# A nanobody against a halobacterial output domain protein

The target is a halobacterial output domain-containing protein from Haladaptatus.

Target sequence, possibly a single domain of the protein: MNNQSNMGKSERAICQFEGNDRPSETVLEAVATVEETEPWNLQPPLYGSLDPDALDSLLMSETPPEQVAFAYLGHDVTVGCDGHVIVE

Starting nanobody, numbered sequentially along the chain: QVQLVESGGGLVQAGGSLRLSCAASGITFRIFAMGWYRQAPGKERELVAGIRIRKGKPYYADSVKGRFTISRDNAKNTVYLQMNSLKPEDTAVYYCAAYVHSRDEYFYWGQGTQVTVSS

Computed backbone of the complex, before any changes:
């Protein structure tokens, strides 16, 4: 795919997460920040709301969606394939 | 079977140092974080230090910041707690713990190792 034909941004937007983190791990860090606690204090675990391995596989696939949205601990969570997580 | 085995506890004078180790075995899935909790007689178990396994990001309770250092050796599935400048208030049973966010059984405990700091 060529950047000049609309696809140039997609090569960096193909779901790369910093620091060897996976999407599900980034979600935990983001929610913990909003909750003002450490990720391992979050209960119930993410598994109960959304399968973390499935989330990771989807966003790290060859053709990921641009983002995934779900509810967790009373928050609306959006995680993008660019590593961006919004917790509302 | 996941097992967490602590070592390195013992008796030490105030101001002294100890190094705790926790080796994890039987792991067939990703561990998000490992760390150390402690429980003194009559008190609730409290988090002392934790570390993100993939990222290496440490966390410390305020009471131990600057004195304790947590680290990991992923090749050995082991975390360490270097405890310096120990105080009698640090006396407790120290438990290794592992947190796994991708499973129903998400928290695993070791059997504990006693740390006693004499004044």
């Amino acid at each position: 795919m060529n950047n000049q034909s609309n696809m140039g941004k997609s090569e960096r937007a193909i779901c790369q997460f910093e620091g060897n983190d996976r999407p599900s791990e980034t979600v935990l860090e983001a929610v913990a920040t909003v909750e003002e606690t450490e990720p391992w204090n979050l209960q119930p675990p993410l598994y109960g709301s959304l399968d973390p391995d499935a989330l990771d596989s989807l966003l790290m696939s060859e053709t990921p969606p641009e983002q995934v949205a779900f509810a967790y601990l009373g928050h609306d969570v959006t995680v993008g394939c660019d590593g961006h997580v919004i917790v509302e | 079977q996941v097992q967490l085995v602590e070592s390195g506890g013992g008796l030490v004078q105030a101001g002294g140092s100890l190094r705790l180790s926790c080796a994890a075995s039987g792991i067939t899935f990703r561990i998000f974080a490992m760390g150390w909790y402690r429980q003194a007689p009559g008190k609730e178990r409290e988090l002392v230090a934790g570390i993100r396994i993939r990222k290496g990001k440490p966390y410390y309770a305020d009471s131990v910041k600057g004195r304790f250092t947590i680290s990991r050796d992923n090749a050995k599935n082991t975390v360490y707690l270097q405890m310096n400048s120990l105080k009698p208030e640090d006396t407790a049973v120290y438990y290794c713990a592992a947190y796994v966010h991708s499973r129903d059984e998400y928290f695993y405990w070791g059997q504990g190792t006693q740390v006693t700091v004499s004044s």

All structures and binding effects described here are inferred by computation, not observed in experiments.

## The surface around target Leu28 and Trp40

The first step, Y99K+H101Y in the binder's CDR3, is computed to be strongly unfavorable. Tyr99 originally rests against target Trp40 and hydrogen-bonds to the Leu42 backbone, while His101 bonds to target Ser24 and the Tyr47 backbone and touches Leu28 and Pro52. The variant cannot be placed reliably. A charge beside Trp40 or a larger ring beside Leu28 could be responsible.

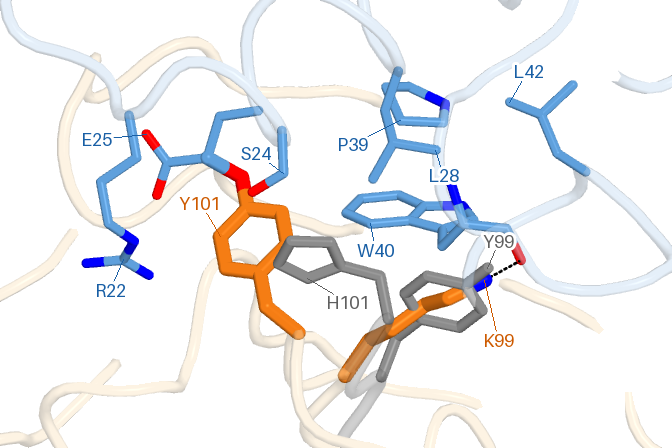
Y99K+H101Y near target Ser24, Leu28, Trp40 and Leu42, with old side chains gray, new ones orange and target residues blue. Throughout, dashed lines are the polar contacts of just the one model drawn; the text counts only contacts that most of the models share.

F32A+Y106I is also computed to be very unfavorable. Binder Phe32, in CDR1, covers target Glu25, Leu28 and Pro39, and binder Tyr106 meets target Gln43 and Pro45, with a hydrogen bond to the former. With both rings removed, no dependable arrangement emerges, perhaps because too much contact surface is gone.

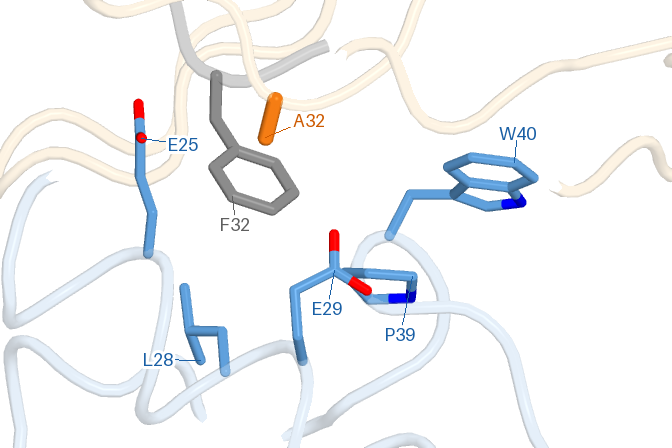
F32A with target Glu25, Leu28, Pro39 and Trp40.

For H101Q+R103P, the computed effect is unfavorable. Binder Arg103 only grazes target Pro45 and Tyr47, but proline could constrain the loop that presents its better-connected neighbor at 101. The variant's placement is too uncertain to test this idea.

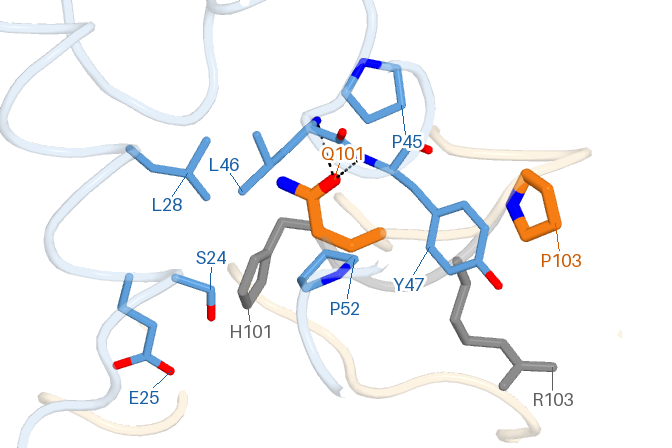
H101Q+R103P with target Ser24, Leu28, Pro45, Tyr47 and Pro52.

R52L+H101N is computed to be favorable and becomes the current lead. In CDR2, Arg52 gives up salt bridges to target Asp21, Glu25 and Glu29, and Leu52 lies against Glu29 and Trp40. Binder Asn101 keeps only the contact with target Leu28. Binder Tyr99 loses its backbone bond, but framework Tyr37 gains a hydrogen bond to target Trp40, and binder Leu47 and Tyr59 reach target Glu38 and Pro39, respectively. A closer fit around Trp40 may outweigh the lost polar contacts, though neither replacement is tested alone.

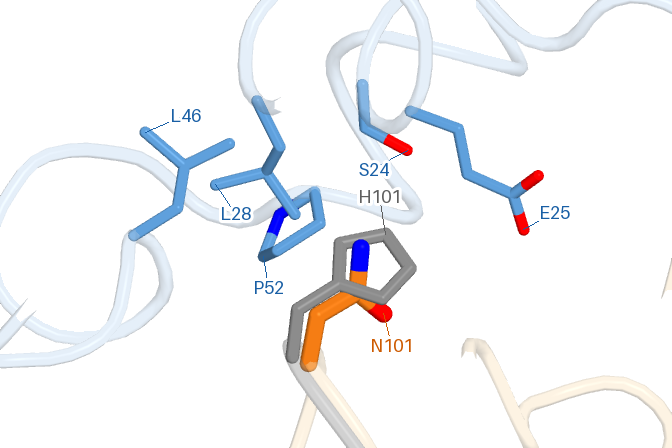
H101N with target Ser24, Glu25, Leu28 and Pro52.

Computation finds F32W+Y59I strongly unfavorable, and the variant has no trustworthy placement. Tryptophan may crowd the space Phe32 fills beside target Leu28, while isoleucine lacks the flat face that binder Tyr59 lays across target Glu38, Pro39 and Trp40.

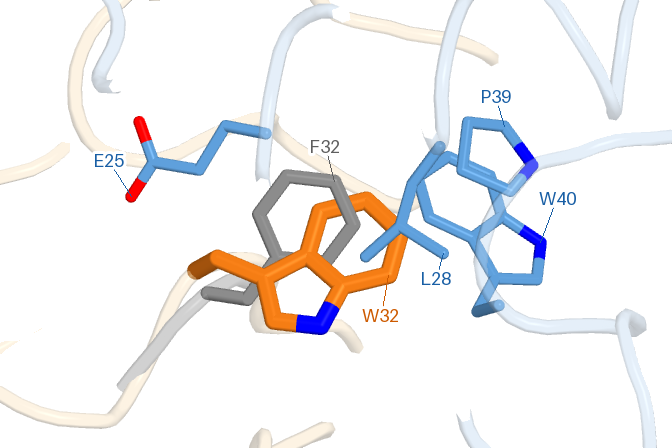
F32W with target Glu25, Leu28, Pro39 and Trp40.

N101S+Y106F is computed to be unfavorable. Binder Ser101 merely brushes target Leu28, which Asn101 contacts, suggesting that serine is too small. Binder Phe106 reaches target Pro45 where Tyr106 now has no lasting contact, but the bond from binder Tyr37 to target Trp40 disappears.

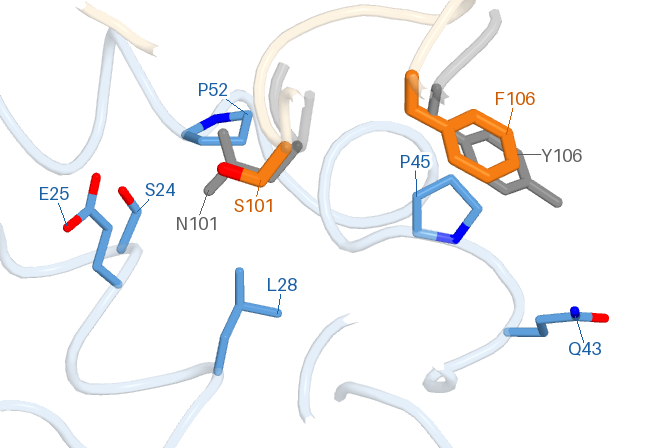
N101S+Y106F with target Leu28, Gln43, Pro45 and Pro52.

The next step, F29S+Y99F, is computed to be favorable and is carried forward. Binder position 29 has no persistent target contact before or after. Phe99 keeps the ring against target Trp40, shedding a hydroxyl that no longer bonds to the target, and binder Leu52 extends to target Pro39. Dropping an unpaired polar group may suit this nonpolar patch, although Ser29 could contribute indirectly.

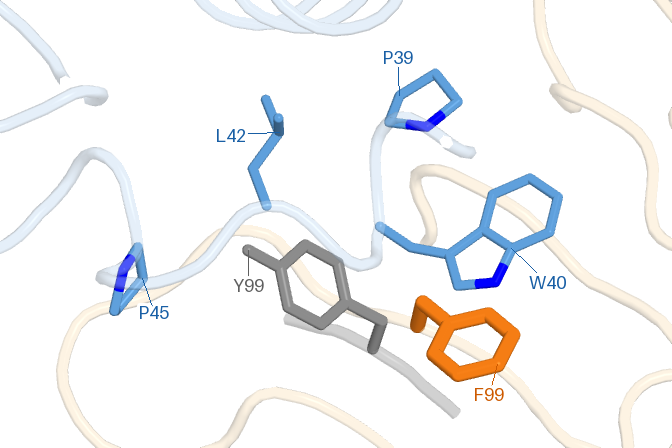
Y99F with target Pro39, Trp40, Leu42 and Pro45.

With F32L+R103M, the computed result is highly unfavorable. In the current lead, binder Phe32 sits on target Glu25, Leu28 and Pro39, and binder Arg103 now leans on target Tyr47. The variant's position is unresolved, so the contacts cannot show which replacement matters.

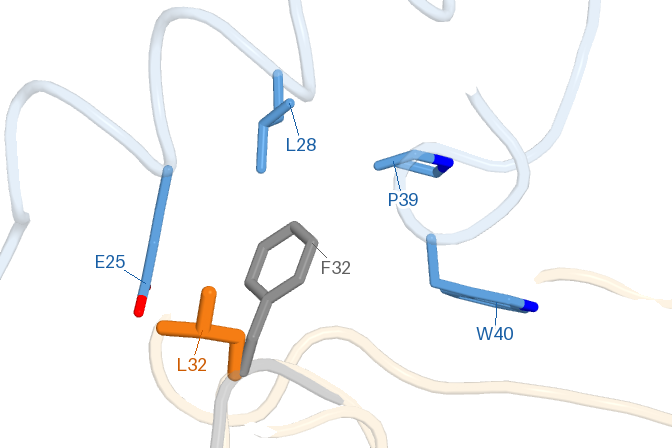
F32L, laid onto the earlier design's pose, with target Glu25, Leu28, Pro39 and Trp40.

F32V+N101I is computed to be unfavorable. Binder Ile101 trades the hydrogen bond Asn101 now makes to target Ser24 for nonpolar contact with Leu28 and Pro52. Val32, however, reaches only target Glu25, and binder Tyr37 and Leu52 both lose target Trp40. The shorter side chain at 32 may leave this region poorly supported.

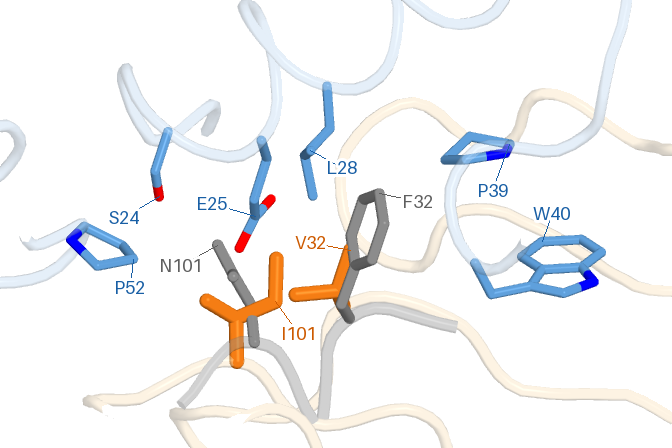
F32V+N101I with target Ser24, Glu25, Leu28, Pro39, Trp40 and Pro52.

## The acidic patches and the nonpolar surface between them

K55S+R103S comes out as unfavorable in the computation. Binder Lys55 forms salt bridges with target Asp21 and Glu29, whereas Ser55 hardly reaches Glu29. Ser103 only skims target Tyr47 and its neighbors, and binder Lys57 also loses its bridge to target Glu29. Long, positive side chains appear better suited to this acidic surface.

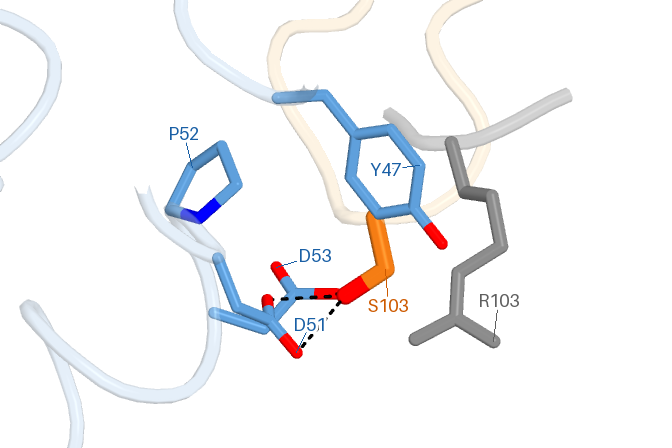
R103S with target Tyr47, Asp51, Pro52 and Asp53.

F32V+F99Y is computed to be strongly unfavorable. Restored Tyr99 keeps target Trp40, touches Pro45 and regains the Leu42 backbone bond, but Val32 makes only glancing contact with target Glu25 and Leu28. The binder shifts, and its Tyr37 and Leu52 come away from target Trp40. A recovered hydrogen bond apparently cannot offset that loosening.

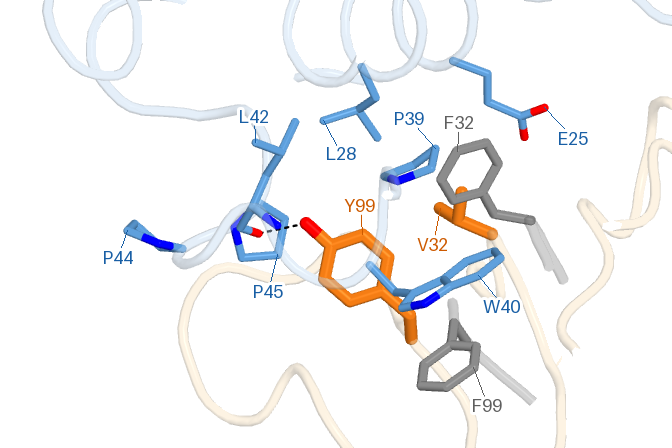
F32V+F99Y with target Glu25, Leu28, Pro39, Trp40 and Leu42.

Computed to be favorable, N101V+F107D gives the new current lead. Binder Val101 abandons the hydrogen bond to target Ser24 and nestles against Leu28 and Pro52, while binder Phe32 adds contact with target Trp40. Valine plausibly suits these nonpolar neighbors, and the similar contacts of Ile101 earlier hint that Val32 burdened that variant. Binder position 107 has no lasting target contact either way, so its share is unexplained.

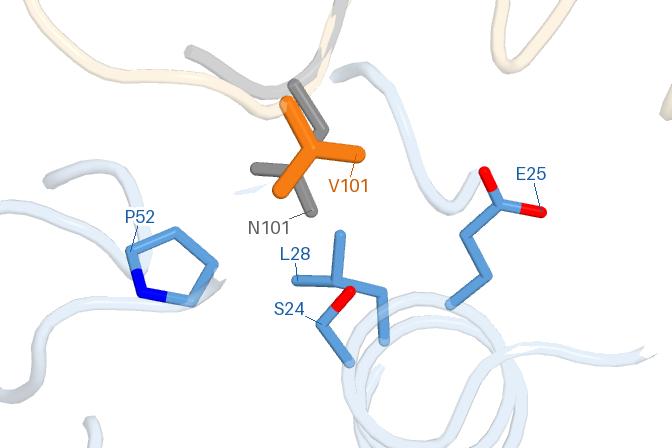
N101V with target Ser24, Glu25, Leu28 and Pro52.

Repeated on this lead, F32V+F99Y is again computed to be very unfavorable. Tyr99 stays on target Trp40 without the backbone bond, and Val32 retains only target Glu25. Binder Tyr37 and Leu52 lose target Trp40, as in every Val32 variant, which suggests that the Phe32 ring helps seat its neighbors.

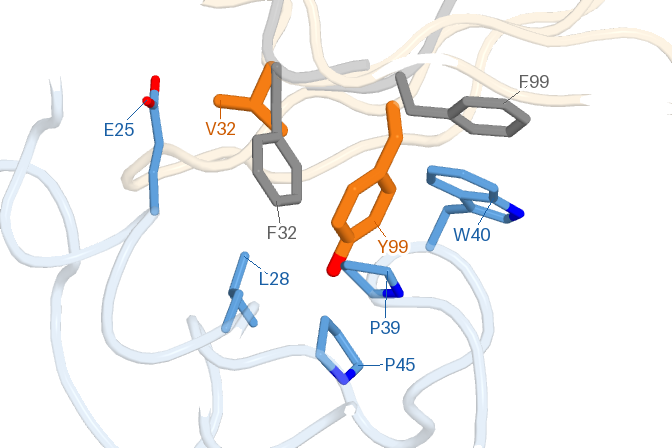
F32V+F99Y with target Glu25, Leu28, Pro39, Trp40 and Pro45.

R30I+F32L carries a large unfavorable computed effect. Leu32 touches the same target residues as Phe32, but Ile30 cannot make the salt bridge from binder Arg30 to target Asp53. That loss is the visible difference, although leucine may also fill its space less well than a ring.

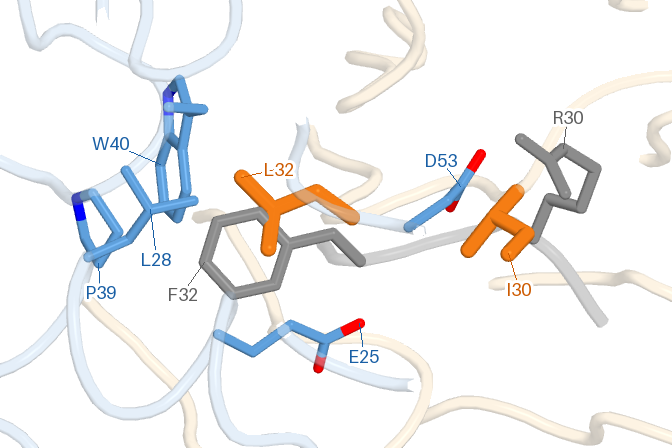
R30I+F32L with target Glu25, Leu28, Pro39, Trp40 and Asp53.

## CDR2 and the rim at target Tyr47

K57L+Y59F is computed to be markedly unfavorable. Binder Phe59 preserves the contacts of Tyr59 with target Glu38, Pro39 and Trp40. Leu57 forfeits the salt bridge to target Glu29 and finds no stable partner, and binder Phe32 slips off target Trp40. The missing charge is the likelier cause, though the hydroxyl at 59 is not tested separately.

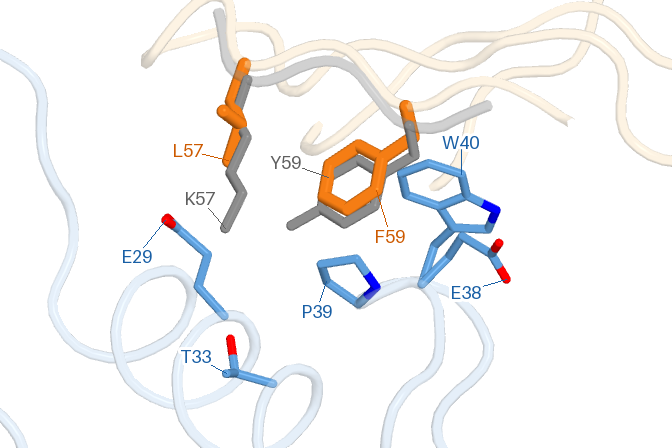
K57L+Y59F with target Glu29, Glu38, Pro39 and Trp40.

The computation rates R54H+V101M unfavorable. Binder Arg54 lies along target Asn20, Arg22 and Glu25, forming a salt bridge with Glu25 despite the like charge of Arg22. His54 substitutes hydrogen bonds to Glu25 and loses Asn20. Met101 adds target Ser24 to the contacts of valine, yet binder Phe32 loses target Glu25 and binder Leu52 loses target Trp40. The new contacts may come at the expense of the central fit.

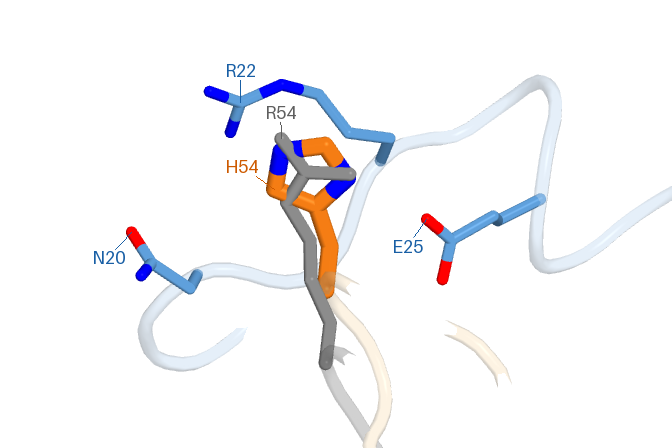
R54H with target Asn20, Arg22 and Glu25.

A33M+R103Y is computed to be strongly unfavorable. Binder Met33 touches target Trp40 as Ala33 does, while Tyr103 scarcely meets target Tyr47. Binder Leu52 loses target Pro39, and binder Lys57 its bridge to target Glu29. Extra bulk beside Trp40 may displace CDR2, and removing arginine may weaken attraction to the acidic rim.

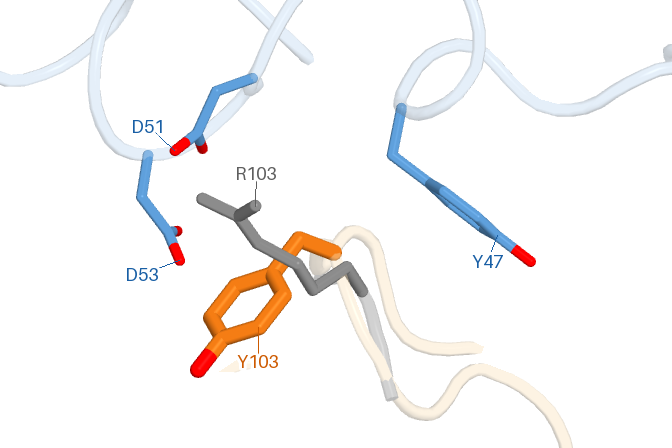
R103Y with target Tyr47, Asp51 and Asp53.

For L52Y+R103L, too, the computed outcome is very unfavorable. Binder Tyr52 meets target Glu29, Pro39 and Trp40 just as leucine does, but around it Phe32 loses target Trp40, Tyr59 loses target Pro39 and Lys57 loses its salt bridge. This suggests crowding by the larger ring. Binder Leu103 also keeps only faint contact with target Tyr47.

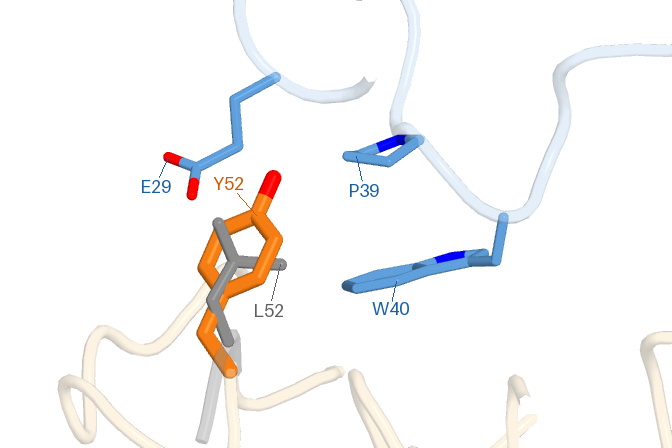
L52Y with target Glu29, Pro39 and Trp40.

R54N+Y59I is computed to be heavily unfavorable. Binder Asn54 hydrogen-bonds to target Glu25 and the Asn20 backbone but cannot form the salt bridge. Ile59 keeps target Glu38 and Trp40, yet both it and binder Leu52 lose target Pro39. The lost charge and the lost ring may each contribute.

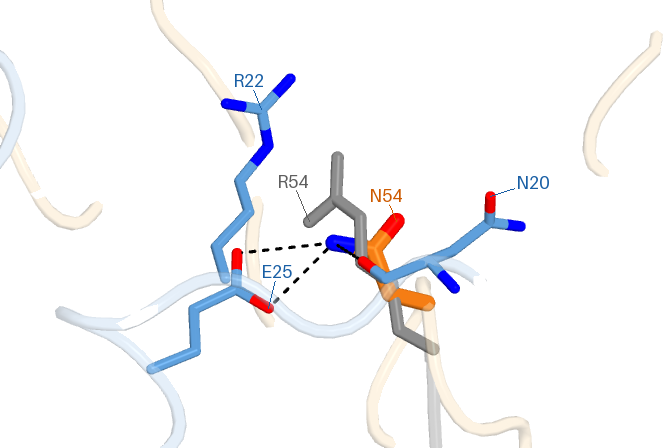
R54N with target Asn20, Arg22 and Glu25.

## The assembled interface

The best design overall carries F29S+R52L+Y99F+H101V+F107D. It is computed to be far more favorable than the start, with a confidently predicted interface.

Final nanobody: QVQLVESGGGLVQAGGSLRLSCAASGITSRIFAMGWYRQAPGKERELVAGILIRKGKPYYADSVKGRFTISRDNAKNTVYLQMNSLKPEDTAVYYCAAFVVSRDEYDYWGQGTQVTVSS

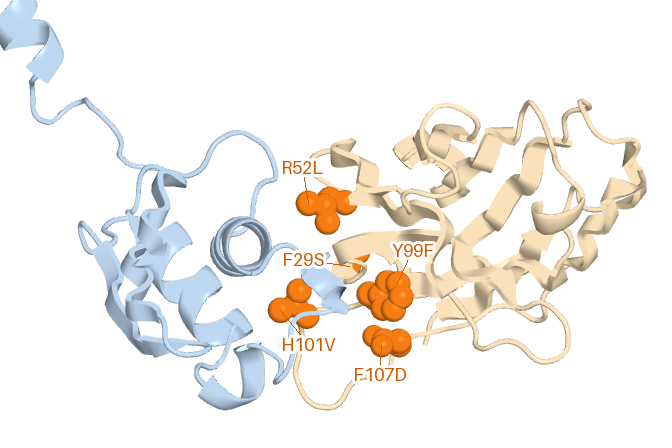
The final complex, with the target pale blue, the binder pale orange and side chains that differ from the start as orange spheres.

The predictions favor a snug, largely nonpolar enclosure of target Trp40 and Pro39. On the binder, this means rings at 32, 59 and 99, leucine at 52 and a small alanine at 33, supported by framework Leu47 and a hydrogen bond from Tyr37. Compact, nonpolar Val101 covers target Leu28 and Pro52.

Around this center they favor long, positive binder side chains: Arg30 for target Asp53, Arg54 for Glu25, Lys55 and Lys57 for Glu29, and Arg103 against Tyr47. Position 52 is the exception, where the preferred design gives up salt bridges and holds a leucine beside target Trp40.

Because replacements are made in pairs, these preferences remain inferences. The predictions argue against resizing Phe32, adding bulk at 33 or 52, removing the ring at 59, stripping the surrounding positive charges, or gaining a hydrogen bond at the cost of the fit around target Trp40.